# Substitutions in a minibinder against ParE

The binder covers a surface of ParE, a plasmid stabilization protein from Pseudomonadota, formed by a helix and its neighboring strands and loops. Exposed tyrosine, isoleucine and leucine side chains lie there among polar and charged groups.

Target sequence: MPQYRISNAARADIVDILRLSQTQFGDQARQRYQALILAALQAIADTPYRIGSYERDELAPGLRSYHLIYSRQQAKQPHEAVKSPRHIVFYRVANKEVIEVVRLLHDAMDVQLHLPDD

Starting binder, 88 residues: ESKLNKIMSKEDYDKLVAMISKYLKKKGKNPDKYFKNVKDGQEAFDLLHKVIIKYSPGESEEVDDEDEEFLKFYAEFVEKQNKKLAAQ

All structures and effects on binding described here come from computer prediction, not laboratory measurement. Each round makes substitutions in the current lead, the best binder so far, and they carry forward only if they improve on it.

## Round 1: A75Y and E79Q

In binder helix 5, Ala75 rests against target Gln73, while Glu79 grazes target Arg50 and Gln74. In predicted binding, the pair is inferior to the starting design. No reliable pose emerges; tyrosine may be too large here, though the substitutions are not separated.

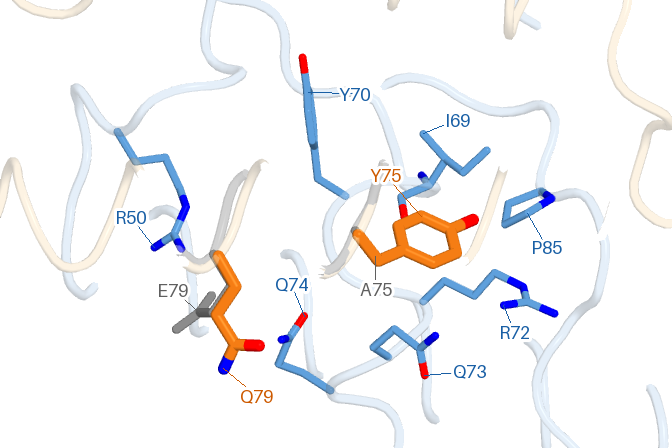
A75Y and E79Q overlaid on the earlier pose near target Arg50, Gln73 and Gln74, with old side chains gray, new ones orange and target residues blue. Here and below, any dashes link polar atoms that lie close in one sampled model; the discussion ignores those that don't recur across predictions.

## Round 2: L48M and K50A

In binder helix 4, Leu48 has no lasting target contact and Lys50 lies against target Leu115. The pair is predicted to strengthen binding and is kept. Ala50 meets target Leu113 and Leu115, while Met48 finds no steady partner. Removing a charge beside these leucines may help, but neither substitution is tested alone.

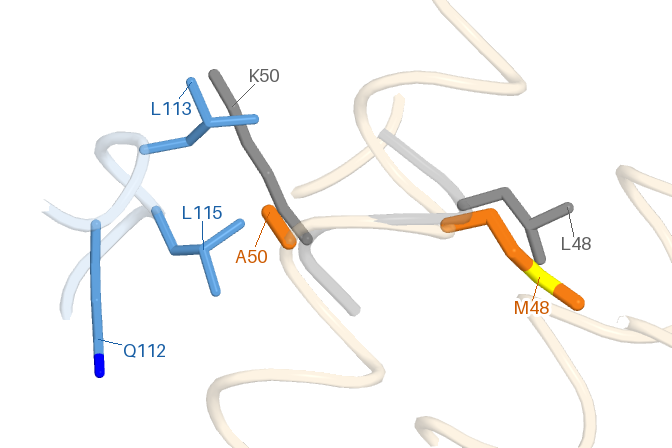
K50A and L48M with target Leu113 and Leu115.

## Round 3: G58S and E76D

Binder loop residue Gly58 brushes target Arg86; Glu76, in helix 5, has no steady partner. The computed verdict is probably a better binder, and both carry forward. Ser58 makes no lasting contact and Asp76 only grazes target Gln73, so their contacts do not explain the gain.

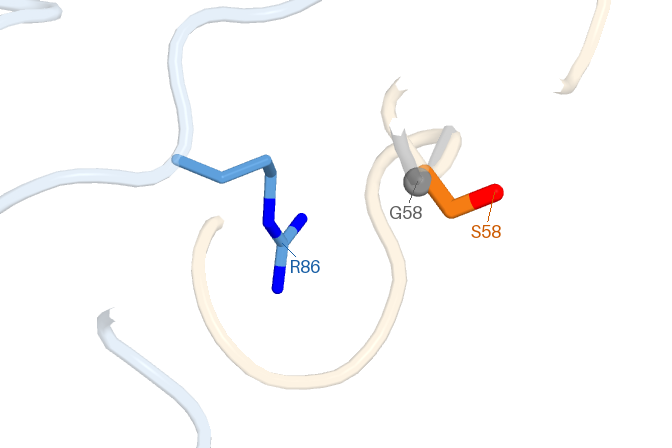
G58S beside target Arg86.

## Round 4: H49V

His49, in binder helix 4, lies against target Tyr54 and Tyr70 and hydrogen-bonds to the latter. In modelled binding, H49V falls far below the current lead. The variant cannot be placed confidently. Valine presumably lacks both the ring's reach and its hydrogen bond.

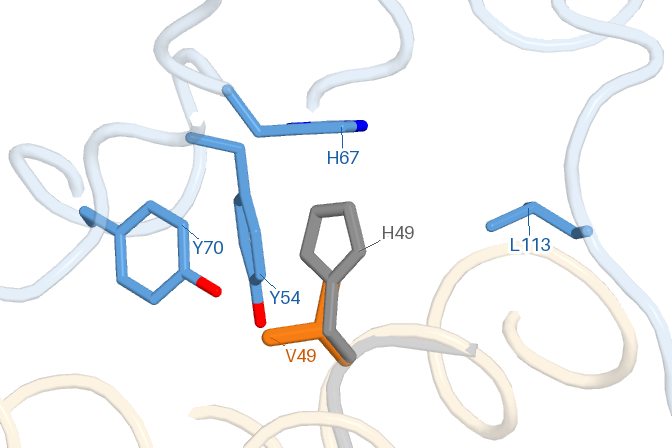
H49V overlaid on the earlier pose near target Tyr54 and Tyr70.

## Round 5: D76S and V78L

In binder helix 5, Asp76 skims target Gln73 and Val78 presses on target Tyr70. The pair is predicted to weaken binding greatly, leaving no dependable pose. The longer leucine may crowd the tyrosine, although D76S could contribute.

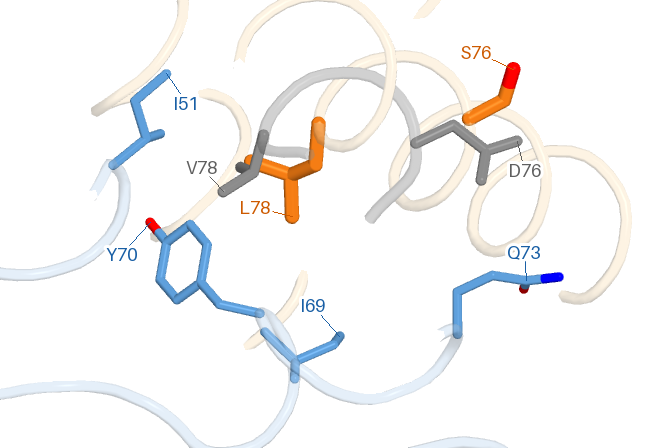
V78L and D76S with target Tyr70 and Gln73.

## Round 6: F45I and S56L

Phe45, in binder helix 4, covers target Ile51, Gly52, Tyr54 and Tyr70; loop residue Ser56 hydrogen-bonds to target Arg86. The prediction is probably a much worse binder. Ile45 only brushes target Ile51 and Tyr54, and Leu56 trades the hydrogen bonds for contact with target Ser84. Either loss could matter.

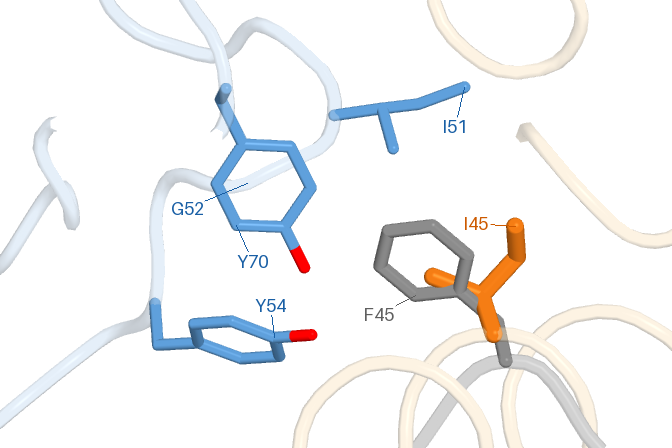
F45I with target Ile51, Gly52, Tyr54 and Tyr70.

## Round 7: F45W

Binder Phe45, on that same patch, now changes alone. As modelled, F45W makes the binder far inferior to the current lead. No convincing pose forms, suggesting that the patch cannot accommodate a larger aromatic side chain.

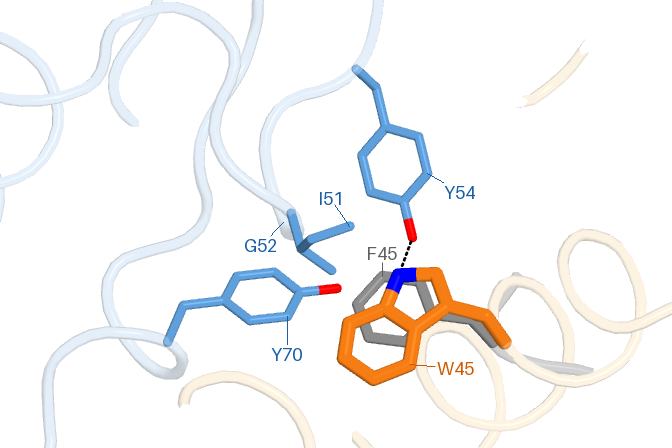
F45W with target Ile51, Gly52, Tyr54 and Tyr70.

## Round 8: N82W

Asn82, in binder helix 5, touches target Arg50 and Ile51 and hydrogen-bonds to the latter's backbone. N82W is predicted to weaken binding sharply. Its placement is uncertain; a bulky indole probably cannot reproduce the small amide's backbone bond.

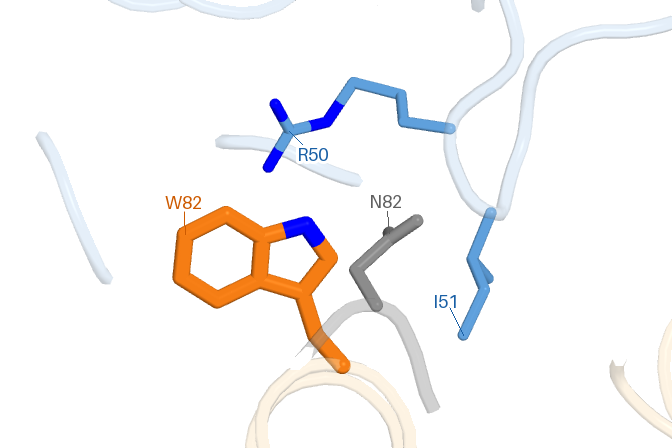
N82W with target Arg50 and Ile51.

## Round 9: Q42L and H49N

In binder helix 4, Gln42 grazes target Tyr54, while His49 engages target Tyr54 and Tyr70. Computation points to a much worse binder, without a reliable pose. Asparagine can hydrogen-bond but may not replace the ring's packing; the share due to Q42L is unknown.

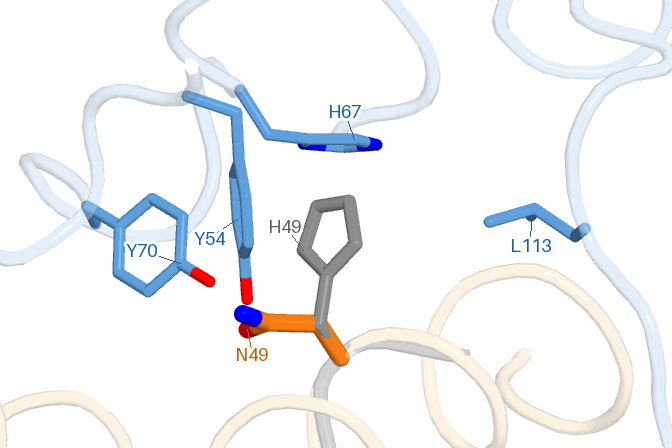
H49N overlaid on the earlier pose near target Tyr54 and Tyr70.

## Round 10: F45Y and K72R

Binder Phe45 covers the patch around target Gly52, and Lys72, in helix 5, leans on target Gln73. In expected binding, the pair is far inferior to the current lead. Tyr45 hydrogen-bonds to the backbone of target Gly52 but loses target Tyr70, and the new arginine only skims target Arg72 and Gln73. The hydroxyl may displace the ring, though K72R could also be responsible.

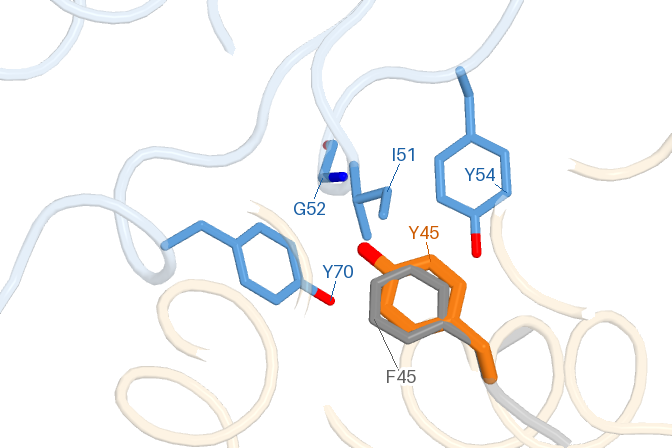
F45Y with target Ile51, Gly52, Tyr54 and Tyr70.

## Round 11: H49Y and Q81F

Binder His49 hydrogen-bonds to target Tyr70, and Gln81, in helix 5, rests on target Ile51. The pair is predicted to weaken binding severely. Binder Tyr49 touches target His67, Tyr70 and Leu113 but loses that bond and target Tyr54, while Phe81 scarcely reaches target Ile51. Either large ring may fit poorly.

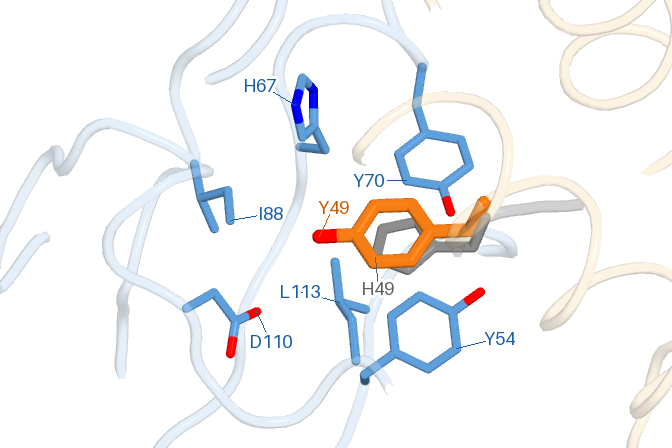
H49Y with target Tyr54, His67, Tyr70 and Leu113.

## Round 12: E68K

Glu68, in binder helix 5, forms a salt bridge with target Arg72. The computed verdict on E68K is probably a far worse binder. No trustworthy pose remains, plausibly because reversing the charge turns attraction into repulsion.

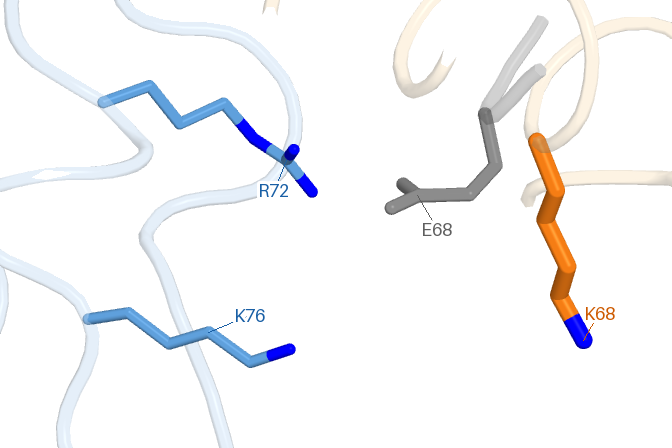
E68K with target Arg72 and Lys76.

## Round 13: A75S

Binder Ala75 sits against target Gln73. In predicted binding, A75S is superior to the current lead and is kept. Ser75 retains that contact and hydrogen-bonds to the backbone of target Ile69, Arg72 and Gln73. A small hydroxyl seems to suit a space where the tyrosine of round 1 may not fit.

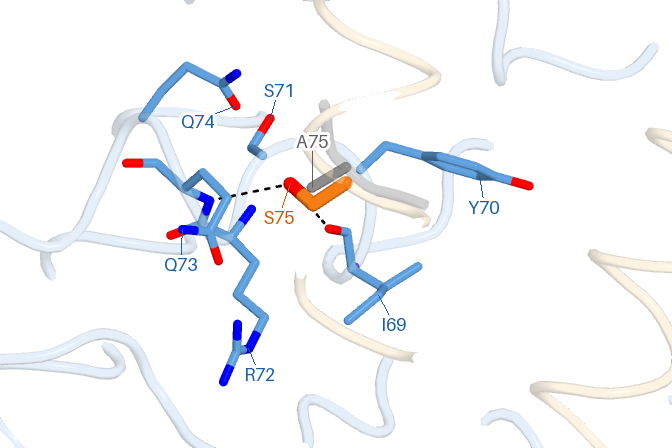
A75S with target Ile69, Arg72 and Gln73.

## Round 14: I53E and E79K

Ile53, in binder helix 4, contacts target Asp107 and makes a backbone hydrogen bond with target Arg86; binder Glu79 now rests on target Gln74. The pair is predicted to weaken binding greatly, and its pose is unresolved. A carboxylate beside the aspartate is a plausible cause, but E79K also reverses a charge.

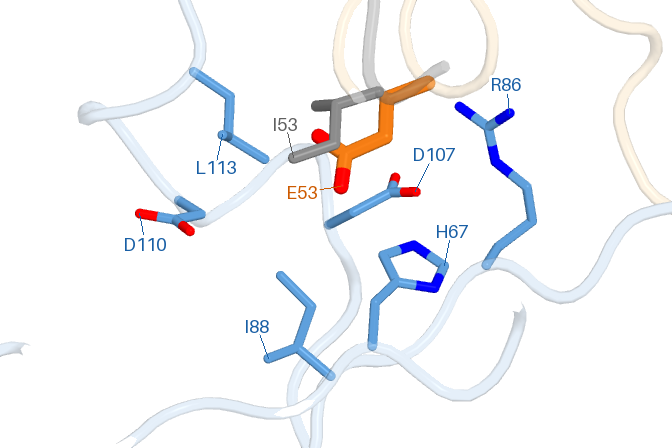
I53E with target Arg86, Asp107 and Leu113.

## Round 15: N82G

Binder Asn82 loses the side chain that meets target Arg50 and bonds to the backbone of target Ile51. The prediction is probably a much worse binder, with no secure placement. Together with N82W, this suggests that the amide itself matters.

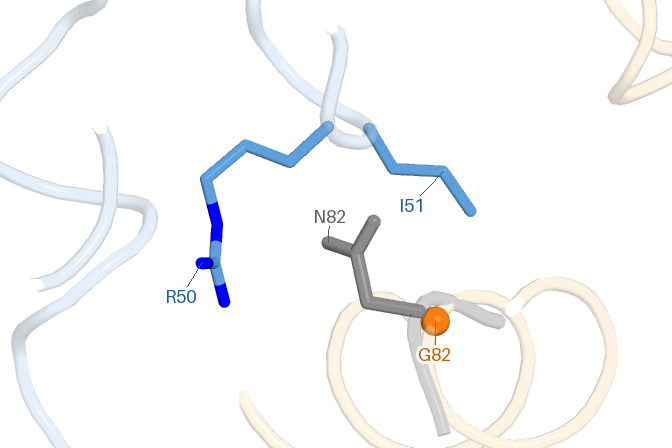
N82G with target Arg50 and Ile51.

## Round 16: Y74V

Tyr74, in binder helix 5, lies against target Ile69 and Tyr70 and hydrogen-bonds to the latter. In modelled binding, Y74V is far superior to the current lead and carries forward. Val74 keeps both neighbors without the bond, and binder Ile53 gains contact with target Leu113. A compact side chain may let the surfaces settle together better.

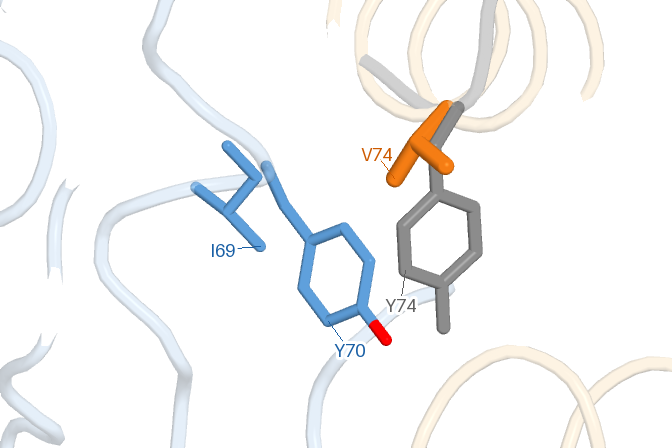
Y74V with target Ile69 and Tyr70.

## Round 17: K72I and V74A

Binder Lys72 touches target Gln73, and Val74 touches target Ile69 and Tyr70. The pair is predicted to leave binding about unchanged, so the current lead stays. Ile72 keeps its partner, while Ala74 only brushes target Tyr70. Some packing elsewhere also disappears, so the contacts do not explain the tie.

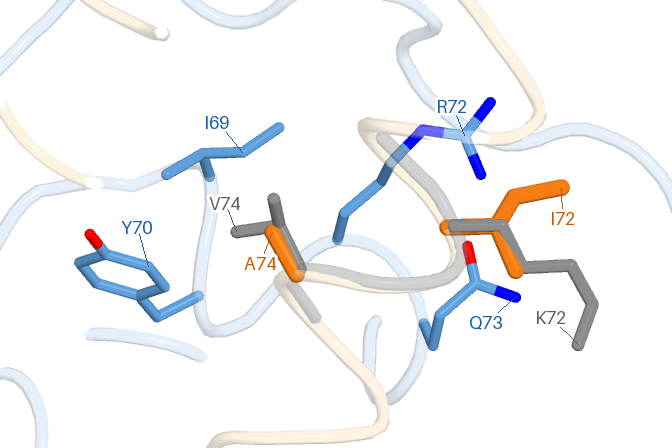
K72I and V74A with target Ile69, Tyr70 and Gln73.

## The resulting design

The best design carries L48M, K50A, G58S, Y74V, A75S and E76D. It is predicted to bind far better than the start, with a confidently modelled interface.

Final sequence: ESKLNKIMSKEDYDKLVAMISKYLKKKGKNPDKYFKNVKDGQEAFDLMHAVIIKYSPSESEEVDDEDEEFLKFVSDFVEKQNKKLAAQ

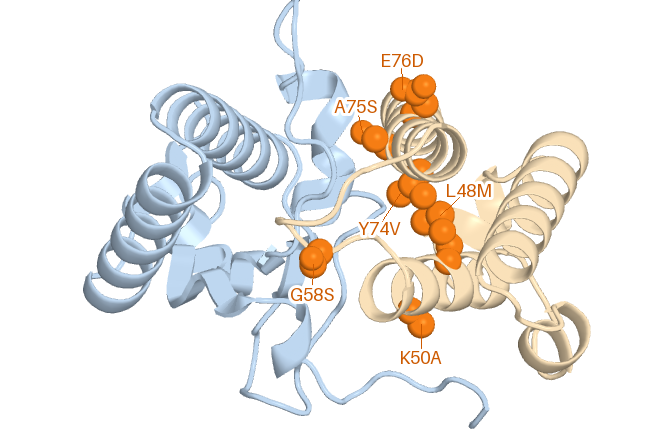
The final complex, with the target pale blue, the binder pale orange and side chains that differ from the start as orange spheres.

## What ParE wants from a binder

On binder helix 4, the predictions favor phenylalanine at 45 and histidine at 49, both against target Tyr54 and Tyr70. They also favor alanine at 50 and isoleucine at 53 near target Leu113, although that evidence comes from paired substitutions.

On helix 5, they favor glutamate at 68 opposite target Arg72, with serine at 75 and asparagine at 82 bonding to the target backbone. Compact nonpolar side chains suit position 74 and, less certainly, 78, both beside target Tyr70.

The predictions argue against resizing the rings at 45 and 49, reversing the charge at 68, removing the amide at 82, or adding bulk against the target helix. A hydrogen bond appears worthwhile only when the side chain carrying it also fits.